User: The target is DprA-like DNA processing chain A, from unclassified Caudoviricetes: MTRVLVTGGRHYEDEQRVILELAKFVARYGETLIVIHGDCPTGADRFANTFCETFKVPMLKWPAKWDQFGKSAGYRRNAHMLKYGQPTHGLVFPGGEGTAHMRKLMEDDGDIDVCVIP

The starting binder is a nanobody: QVQLQESGGGLVMTGGSLRLSCAVSGRTSSIKILAWFRQAPGKEREFVSGMIPKYDVAYSADSVKDRFTISRDKTKNTVYLQMNSLKPEDTAVYYCAASTDNAIFLSQKAKYIDYWGQGTQVTVSS

The two are predicted to dock like this:
Amino acid sequence: MTRVLVTGGRHYEDEQRVILELAKFVARYGETLIVIHGDCPTGADRFANTFCETFKVPMLKWPAKWDQFGKSAGYRRNAHMLKYGQPTHGLVFPGGEGTAHMRKLMEDDGDIDVCVIP
Amino acid sequence: QVQLQESGGGLVMTGGSLRLSCAVSGRTSSIKILAWFRQAPGKEREFVSGMIPKYDVAYSADSVKDRFTISRDKTKNTVYLQMNSLKPEDTAVYYCAASTDNAIFLSQKAKYIDYWGQGTQVTVSS
């Protein structure tokens, strides 16, 4: 079973690139693919969410609890995605500190195949 | 309602290249995914390459991903398959296909394809 965690900046604008990379994963892994993302309303998460809804790909969403945890909510959500999402692959689009944090968590795990998109 | 007509098949030497064309006509607005499949003797039709015309996004099966490229001429309603570095294993009848369903995974299965072309033979000799 393949579980690809998508991460990237909330200001990332290249939707066509997100569609391309995710379509490649669907073509390769087929019906065993599940997409994991942080459910940010903008950027890479939004594009991943729209892709999965449009093209009928299973997904797991992990919204940050900004009202409850404030500035730390993104980091907490990232840790939960790793621990409970159990990703096998990472797809990292350009982003800021939250994206860098998620990338580092996946790379430090040692068992996740991380692809960084320039 | 949708009609697909392939052309460009033929005999080619190992290592050679060939470009297949597929003319798409009829009620093309219903098409969500365009694809190429192939069928070798004694085998089932298998997915080769696909594209999402709305986003101009293309993808290929692992077995051909570095050698075959699907593309589309938006002005001529024509879909292409550029085949490079051909091998005897690529010998098959190649089919143009169209799906009206957005489910990318299902569109890679011949069972769920809505429209087929007649097929064009590609033979790769040693």

How does it sit, numbering each chain sequentially?

Advisor: Its CDR2 lies across target helices, with binder I52, Y55, V57 and Y59 covering target I19, L20, A23, A27 and F55. In CDR3, binder I104 meets target V26 and F55, while F105 reaches a target loop. Binder D62, D101 and K109 form salt bridges with target R28, K56 and E31, respectively. All structures here, and all judgments about binding, are computed rather than measured.

User: Call the best design so far the template. The first step is I52L+N102V. I52 rests against target F55, and N102 grazes target T54 and F55. In what direction, if any, does binding move?

Advisor: Sharply downward, in the prediction. No reliable pose emerges, so contacts cannot explain the loss, and either swap could be responsible.

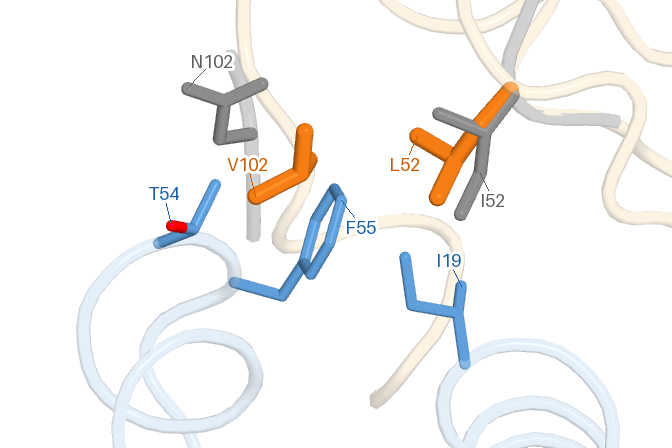
I52L+N102V is overlaid on the template's pose near target I19, T54 and F55, with old side chains gray, new ones orange and target residues blue. Here and below, any dashes link polar atoms that lie close in one sampled model; only those that persist from model to model count as bonds in the text.

User: V57W replaces a valine touching target I19 and L20. Is it correct to say this outperforms the template?

Advisor: No, it is predicted to underperform badly, with no dependable placement. Tryptophan is hydrophobic too, but probably too bulky this close to the helix.

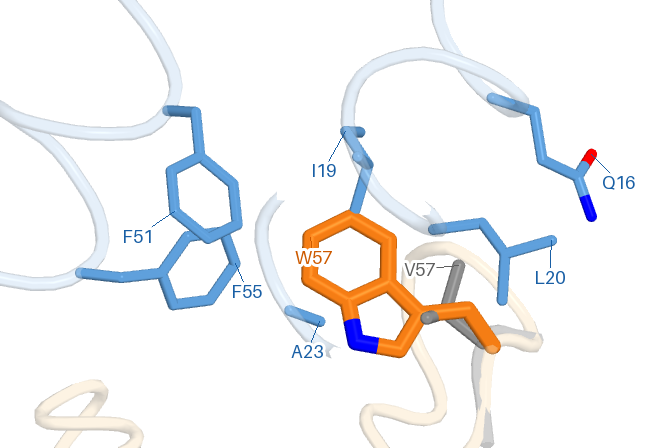
V57W is overlaid on the template's pose near target I19, L20 and F55.

User: In A103N+I104L, A103 touches target K56, and I104 meets target V26 and F55. What's the verdict?

Advisor: Favorable: stronger predicted binding, and this becomes the template. N103 still touches target K56. L104 keeps the old contacts, adds target F51 and forms a backbone-to-backbone hydrogen bond with target F55. Leucine branches farther from the backbone and may fit this hydrophobic patch better, though neither swap is tested alone.

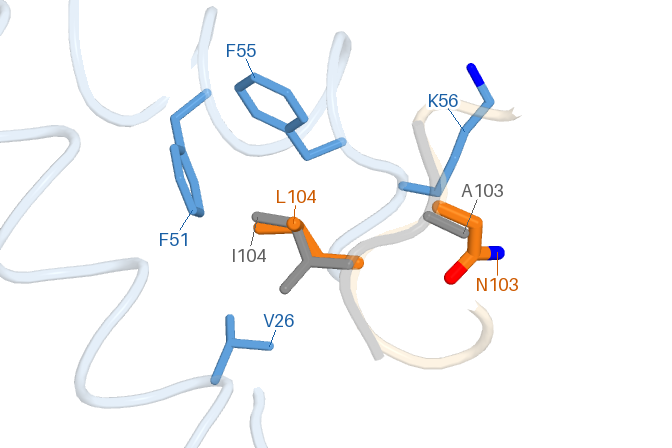
A103N+I104L is shown with target V26, F51, F55 and K56.

User: Next is Y55L+F105Y. Binder Y55 touches target I19 and F55, with a backbone hydrogen bond to target Q16. F105 now contacts target V26, G30, E31, L33, V57 and P58. True or false: this costs binding.

Advisor: True, much predicted binding is lost, and the pose is uncertain. Losing the ring at 55 or burying a hydroxyl at 105 could each hurt.

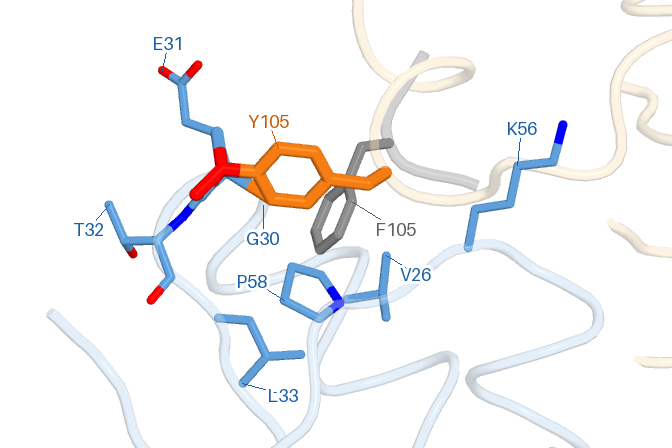
F105Y is shown with target V26, G30, E31, L33 and P58.

User: For Y59H+L104Y, Y59 covers target A23 and A27, and L104 sits against target V26, F51 and F55. Tell me whether affinity is gained or lost.

Advisor: Predicted affinity drops steeply, leaving no trustworthy pose. Tyrosine may crowd the leucine's site, and the smaller, more polar histidine may cover the alanines poorly.

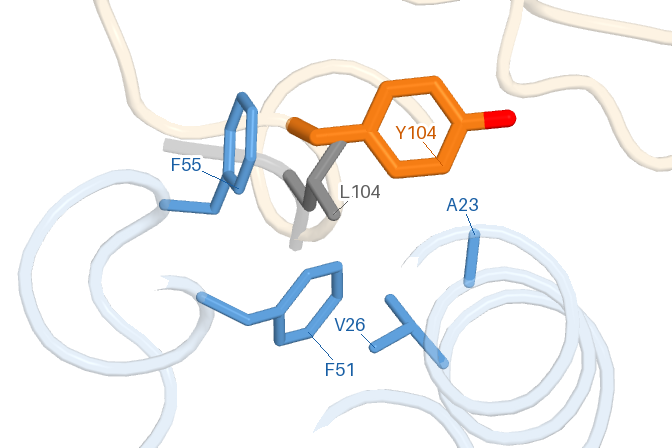
L104Y is overlaid on the template's pose near target A23, V26, F51 and F55.

User: A58G+Y59Q changes that same tyrosine and an alanine that skims target L20. Does it make the binder less effective?

Advisor: Yes, far less effective as modelled, with no settled placement. Glutamine lacks a flat ring to lay over the alanines, and glycine may loosen CDR2.

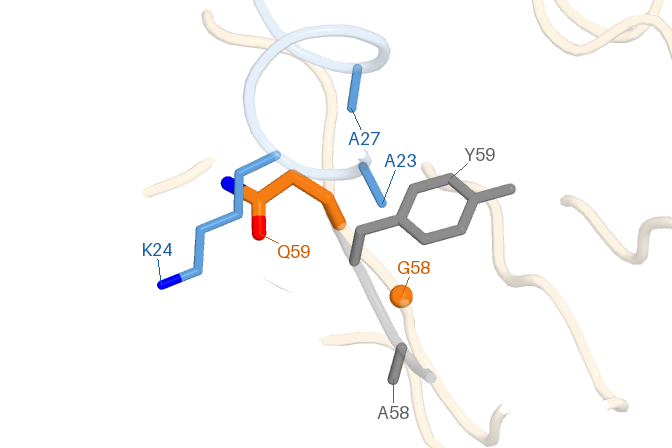
A58G+Y59Q is shown with target A23, K24 and A27.

User: In A58P+Q108L, A58 skims target L20, and Q108 only brushes target V26 and A27. Which way, if any, does binding move?

Advisor: Strongly upward in the prediction, so both swaps join the template. Binder P58 now rests on target L20, and L108 on target V26 and A27. Binder K65 also no longer sits near the like-charged target R28. Leucine plausibly suits this nonpolar surface, and proline may steady CDR2, but their shares cannot be separated.

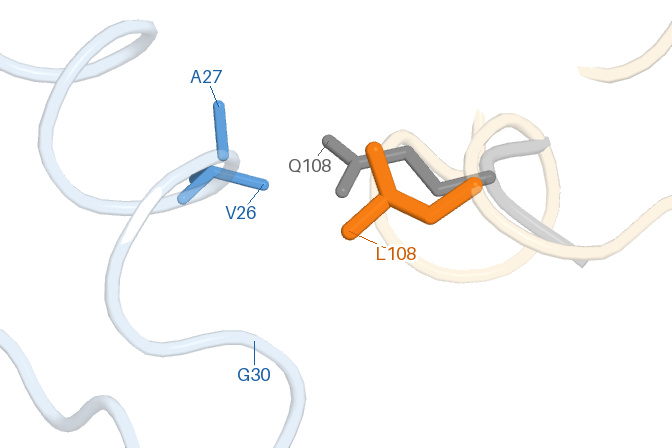
Q108L is shown with target V26, A27 and G30.

User: Y55S+F105Y alters the tyrosine on target I19 and F55 and the phenylalanine spanning the target loops. Does it outperform the template?

Advisor: No, its computed binding is far weaker. S55 keeps the backbone hydrogen bond to target Q16 but loses the packing, and Y105 retains only target G30 and E31. Binder N102 leaves target T54, while D101 gains a salt bridge to target K56. The lost hydrophobic contact probably outweighs that gain.

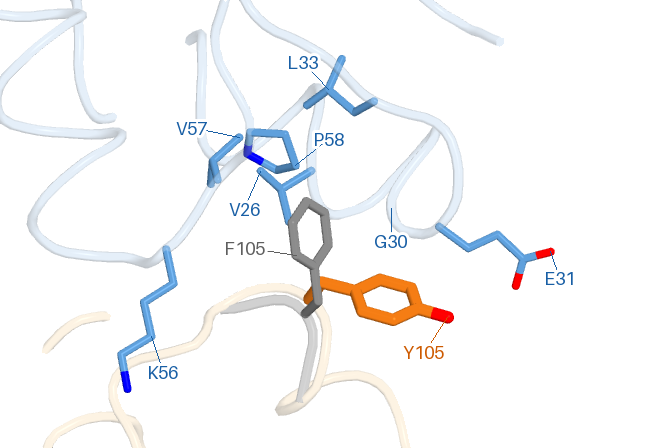
F105Y is shown with target G30, E31, L33, V57 and P58.

User: With I52M+L108I, I52 touches target F55, and L108 covers target V26 and A27. What's the verdict?

Advisor: Unfavorable: much weaker predicted binding, without a credible pose. Both swaps stay hydrophobic, which suggests that shape matters at one or both sites.

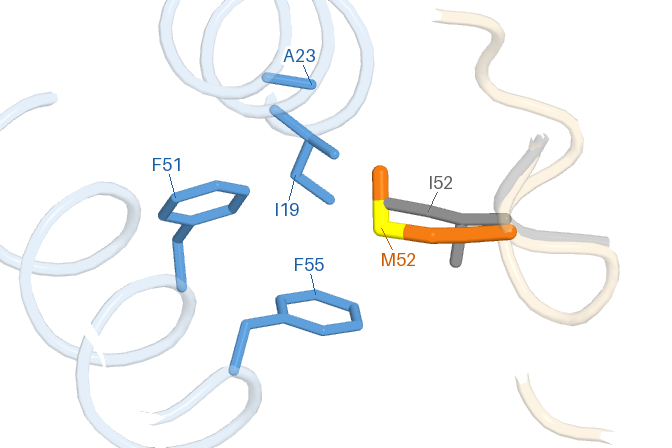
I52M is shown with target I19, A23, F51 and F55.

User: L104I+L108V replaces the leucine against target A23, V26, F51 and F55, and the one on target V26 and A27. True or false: binding suffers.

Advisor: True, the predicted loss is large. I104 keeps the backbone hydrogen bond but loses target A23, V108 makes no lasting contact, and binder N102 leaves target T54 and F55. Side chains branching next to the backbone may lack leucine's reach.

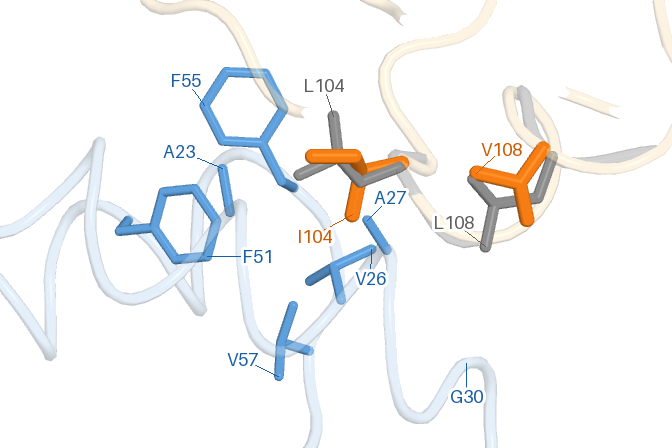
L104I+L108V is shown with target A23, V26, A27, F51 and F55.

User: D56M+L104F changes the same L104, plus binder D56, which grazes target Q16. Does it gain or lose affinity?

Advisor: It loses a great deal of predicted affinity. M56 remains marginal and F104 keeps leucine's contacts, but binder N102 loses target T54 and F55, and F105 loses target L33. The larger ring may displace its CDR3 neighbors, though M56 could contribute.

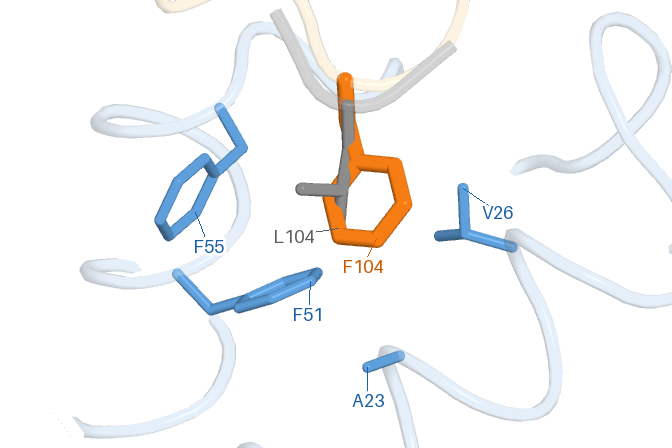
L104F is shown with target A23, V26, F51 and F55.

User: N103K replaces the asparagine lying against target K56. Does it render the binder less effective?

Advisor: Yes, less effective in the prediction. K103 still touches target K56, but binder N102 loses target T54 and F55, and F105 loses target V26. Repulsion between the lysines is a likely cause.

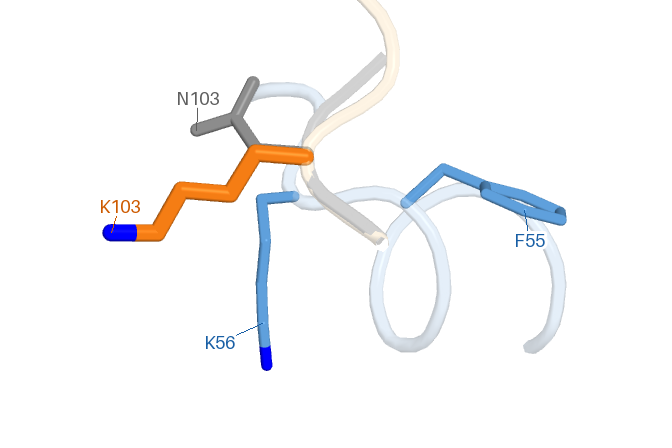
N103K is shown with target F55 and K56.

User: In N102G+N103T, N102 lies against target T54 and F55, and N103 against target K56. Where does binding move, if anywhere?

Advisor: Predicted binding stays about level, and the template stands. T103 keeps target K56, G102 only grazes its former partners, and binder F105 loses target V26, L33 and V57. Those contacts may be dispensable, or their loss offset.

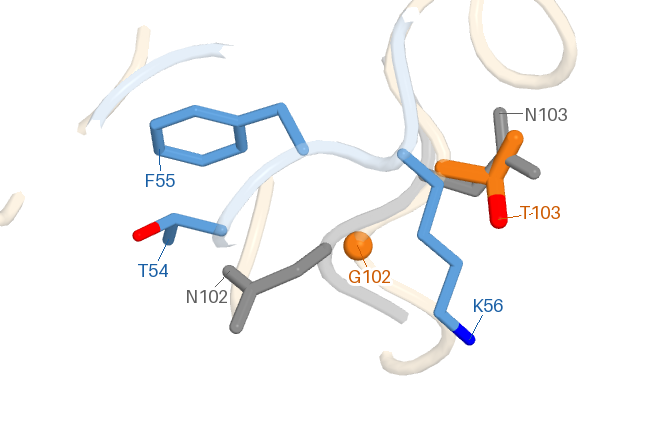
N102G+N103T is shown with target T54, F55 and K56.

User: Y59N replaces the tyrosine over target A23 and A27. Is it correct that this beats the template?

Advisor: No, it is predicted to fall far short, with no convincing pose. This swap isolates position 59. Small alanines probably leave a flat surface that a broad ring covers and a short polar side chain cannot.

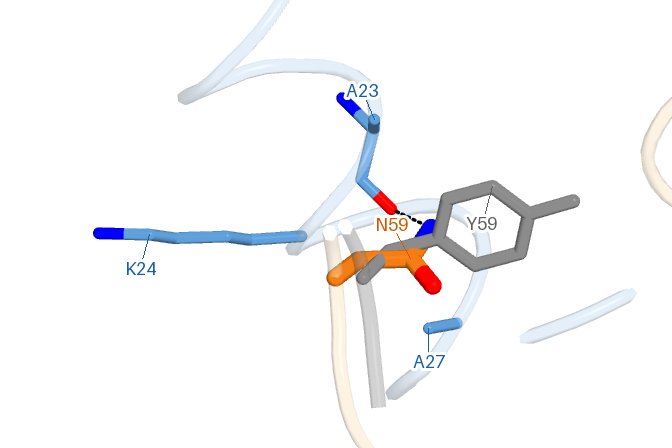
Y59N is shown with target A23, K24 and A27.

User: K109N changes the lysine that forms a salt bridge with target E31. What's the verdict?

Advisor: Indifferent: no real change in predicted binding, so the template keeps K109. N109 has no stable target contact, and binder N102 loses target F55. The bridge seems to add little, as is common when water competes for charges.

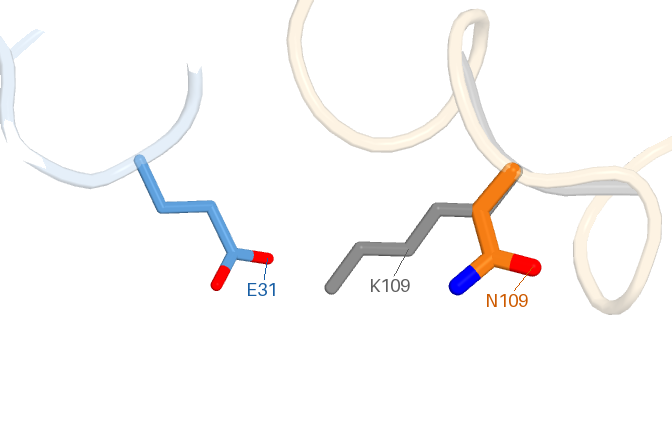
K109N is shown with target E31.

User: For N102L+F105I, N102 touches target T54 and F55, and F105 spans target V26, G30, E31, L33, V57 and P58. True or false: this costs binding.

Advisor: True, modelled binding falls heavily. The pose is too uncertain to show which swap is responsible.

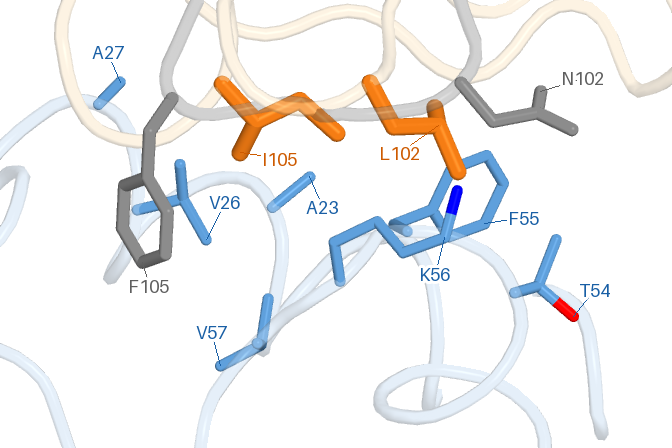
N102L+F105I is overlaid on the template's pose near target V26, T54, F55 and V57.

User: F105I alone replaces that same loop-spanning phenylalanine. Tell me whether it gains or loses affinity.

Advisor: It gains predicted affinity and becomes the template. I105 touches just target G30, E31 and V57. Binder D101 regains its salt bridge to target K56, while binder P58 loses target L20. A compact hydrophobic residue may let CDR3 settle better, though contacts alone don't explain the gain. This also points to N102L, alone or in combination, as the previous step's problem.

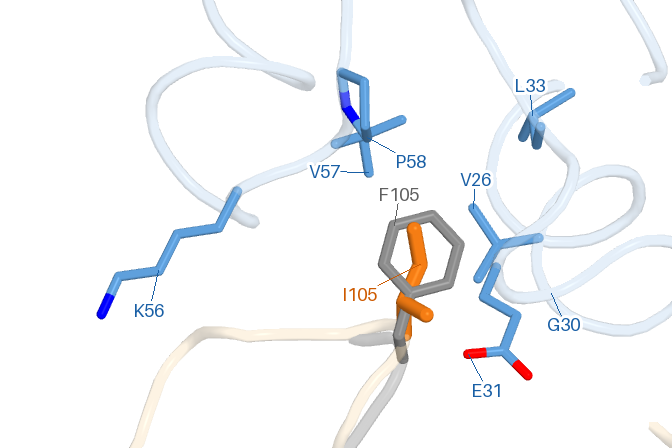
F105I is shown with target G30, E31, K56 and V57.

User: In Y55S+L104D, binder Y55 covers target I19 and F55, and L104 nestles among target A23, V26, F51 and F55. Is the binder less effective?

Advisor: Yes, far less by prediction, and no reliable pose remains. Burying aspartate's charge among nonpolar residues is probably costly, and serine gives up the ring at 55.

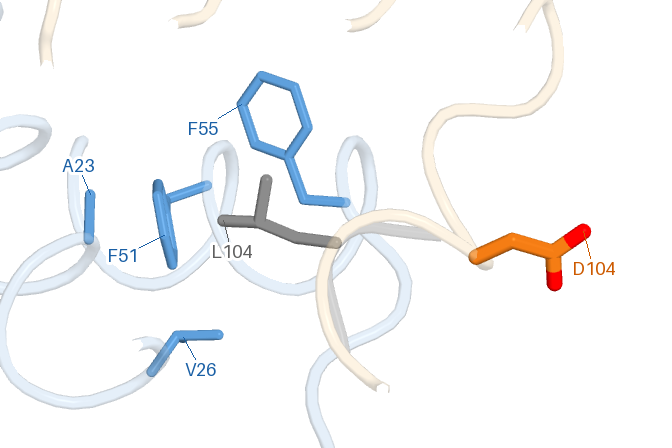
L104D is overlaid on the template's pose near target A23, V26, F51 and F55.

User: Which design is best overall?

Advisor: The one carrying A58P+A103N+I104L+F105I+Q108L, which has a confidently modelled interface and is predicted to bind far better than the start: QVQLQESGGGLVMTGGSLRLSCAVSGRTSSIKILAWFRQAPGKEREFVSGMIPKYDVPYSADSVKDRFTISRDKTKNTVYLQMNSLKPEDTAVYYCAASTDNNLILSLKAKYIDYWGQGTQVTVSS

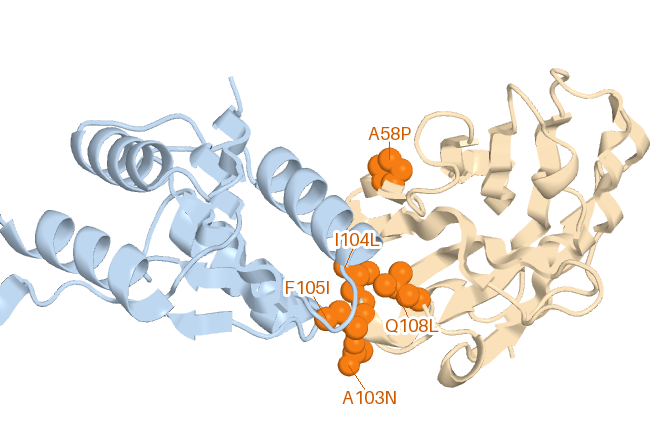
The whole final complex is shown with the target pale blue, the binder pale orange and side chains that differ from the start as orange spheres.

User: What does this target want from a binder?

Advisor: The predictions favor closely fitted hydrophobic side chains along its helices. In CDR3, that means leucine at 104 against target A23, V26, F51 and F55, leucine at 108 over target V26 and A27, and isoleucine at 105 against the target loops. In CDR2, they favor keeping binder I52 and Y55 on target F55, a small V57 by target I19 and L20, and Y59 over the target alanines, with proline at 58. Single swaps support the choices at 57, 59 and 105, while the rest depend on paired swaps.

The edges appear more forgiving: binder N102G+N103T is tolerated, as is losing the K109 salt bridge. The predictions argue against great bulk at binder 57, smaller polar residues at 59, and positive charge at 103 beside target K56. With less certainty, they also disfavor leucine at 102, tyrosine at 105, and aromatic or charged residues at 104.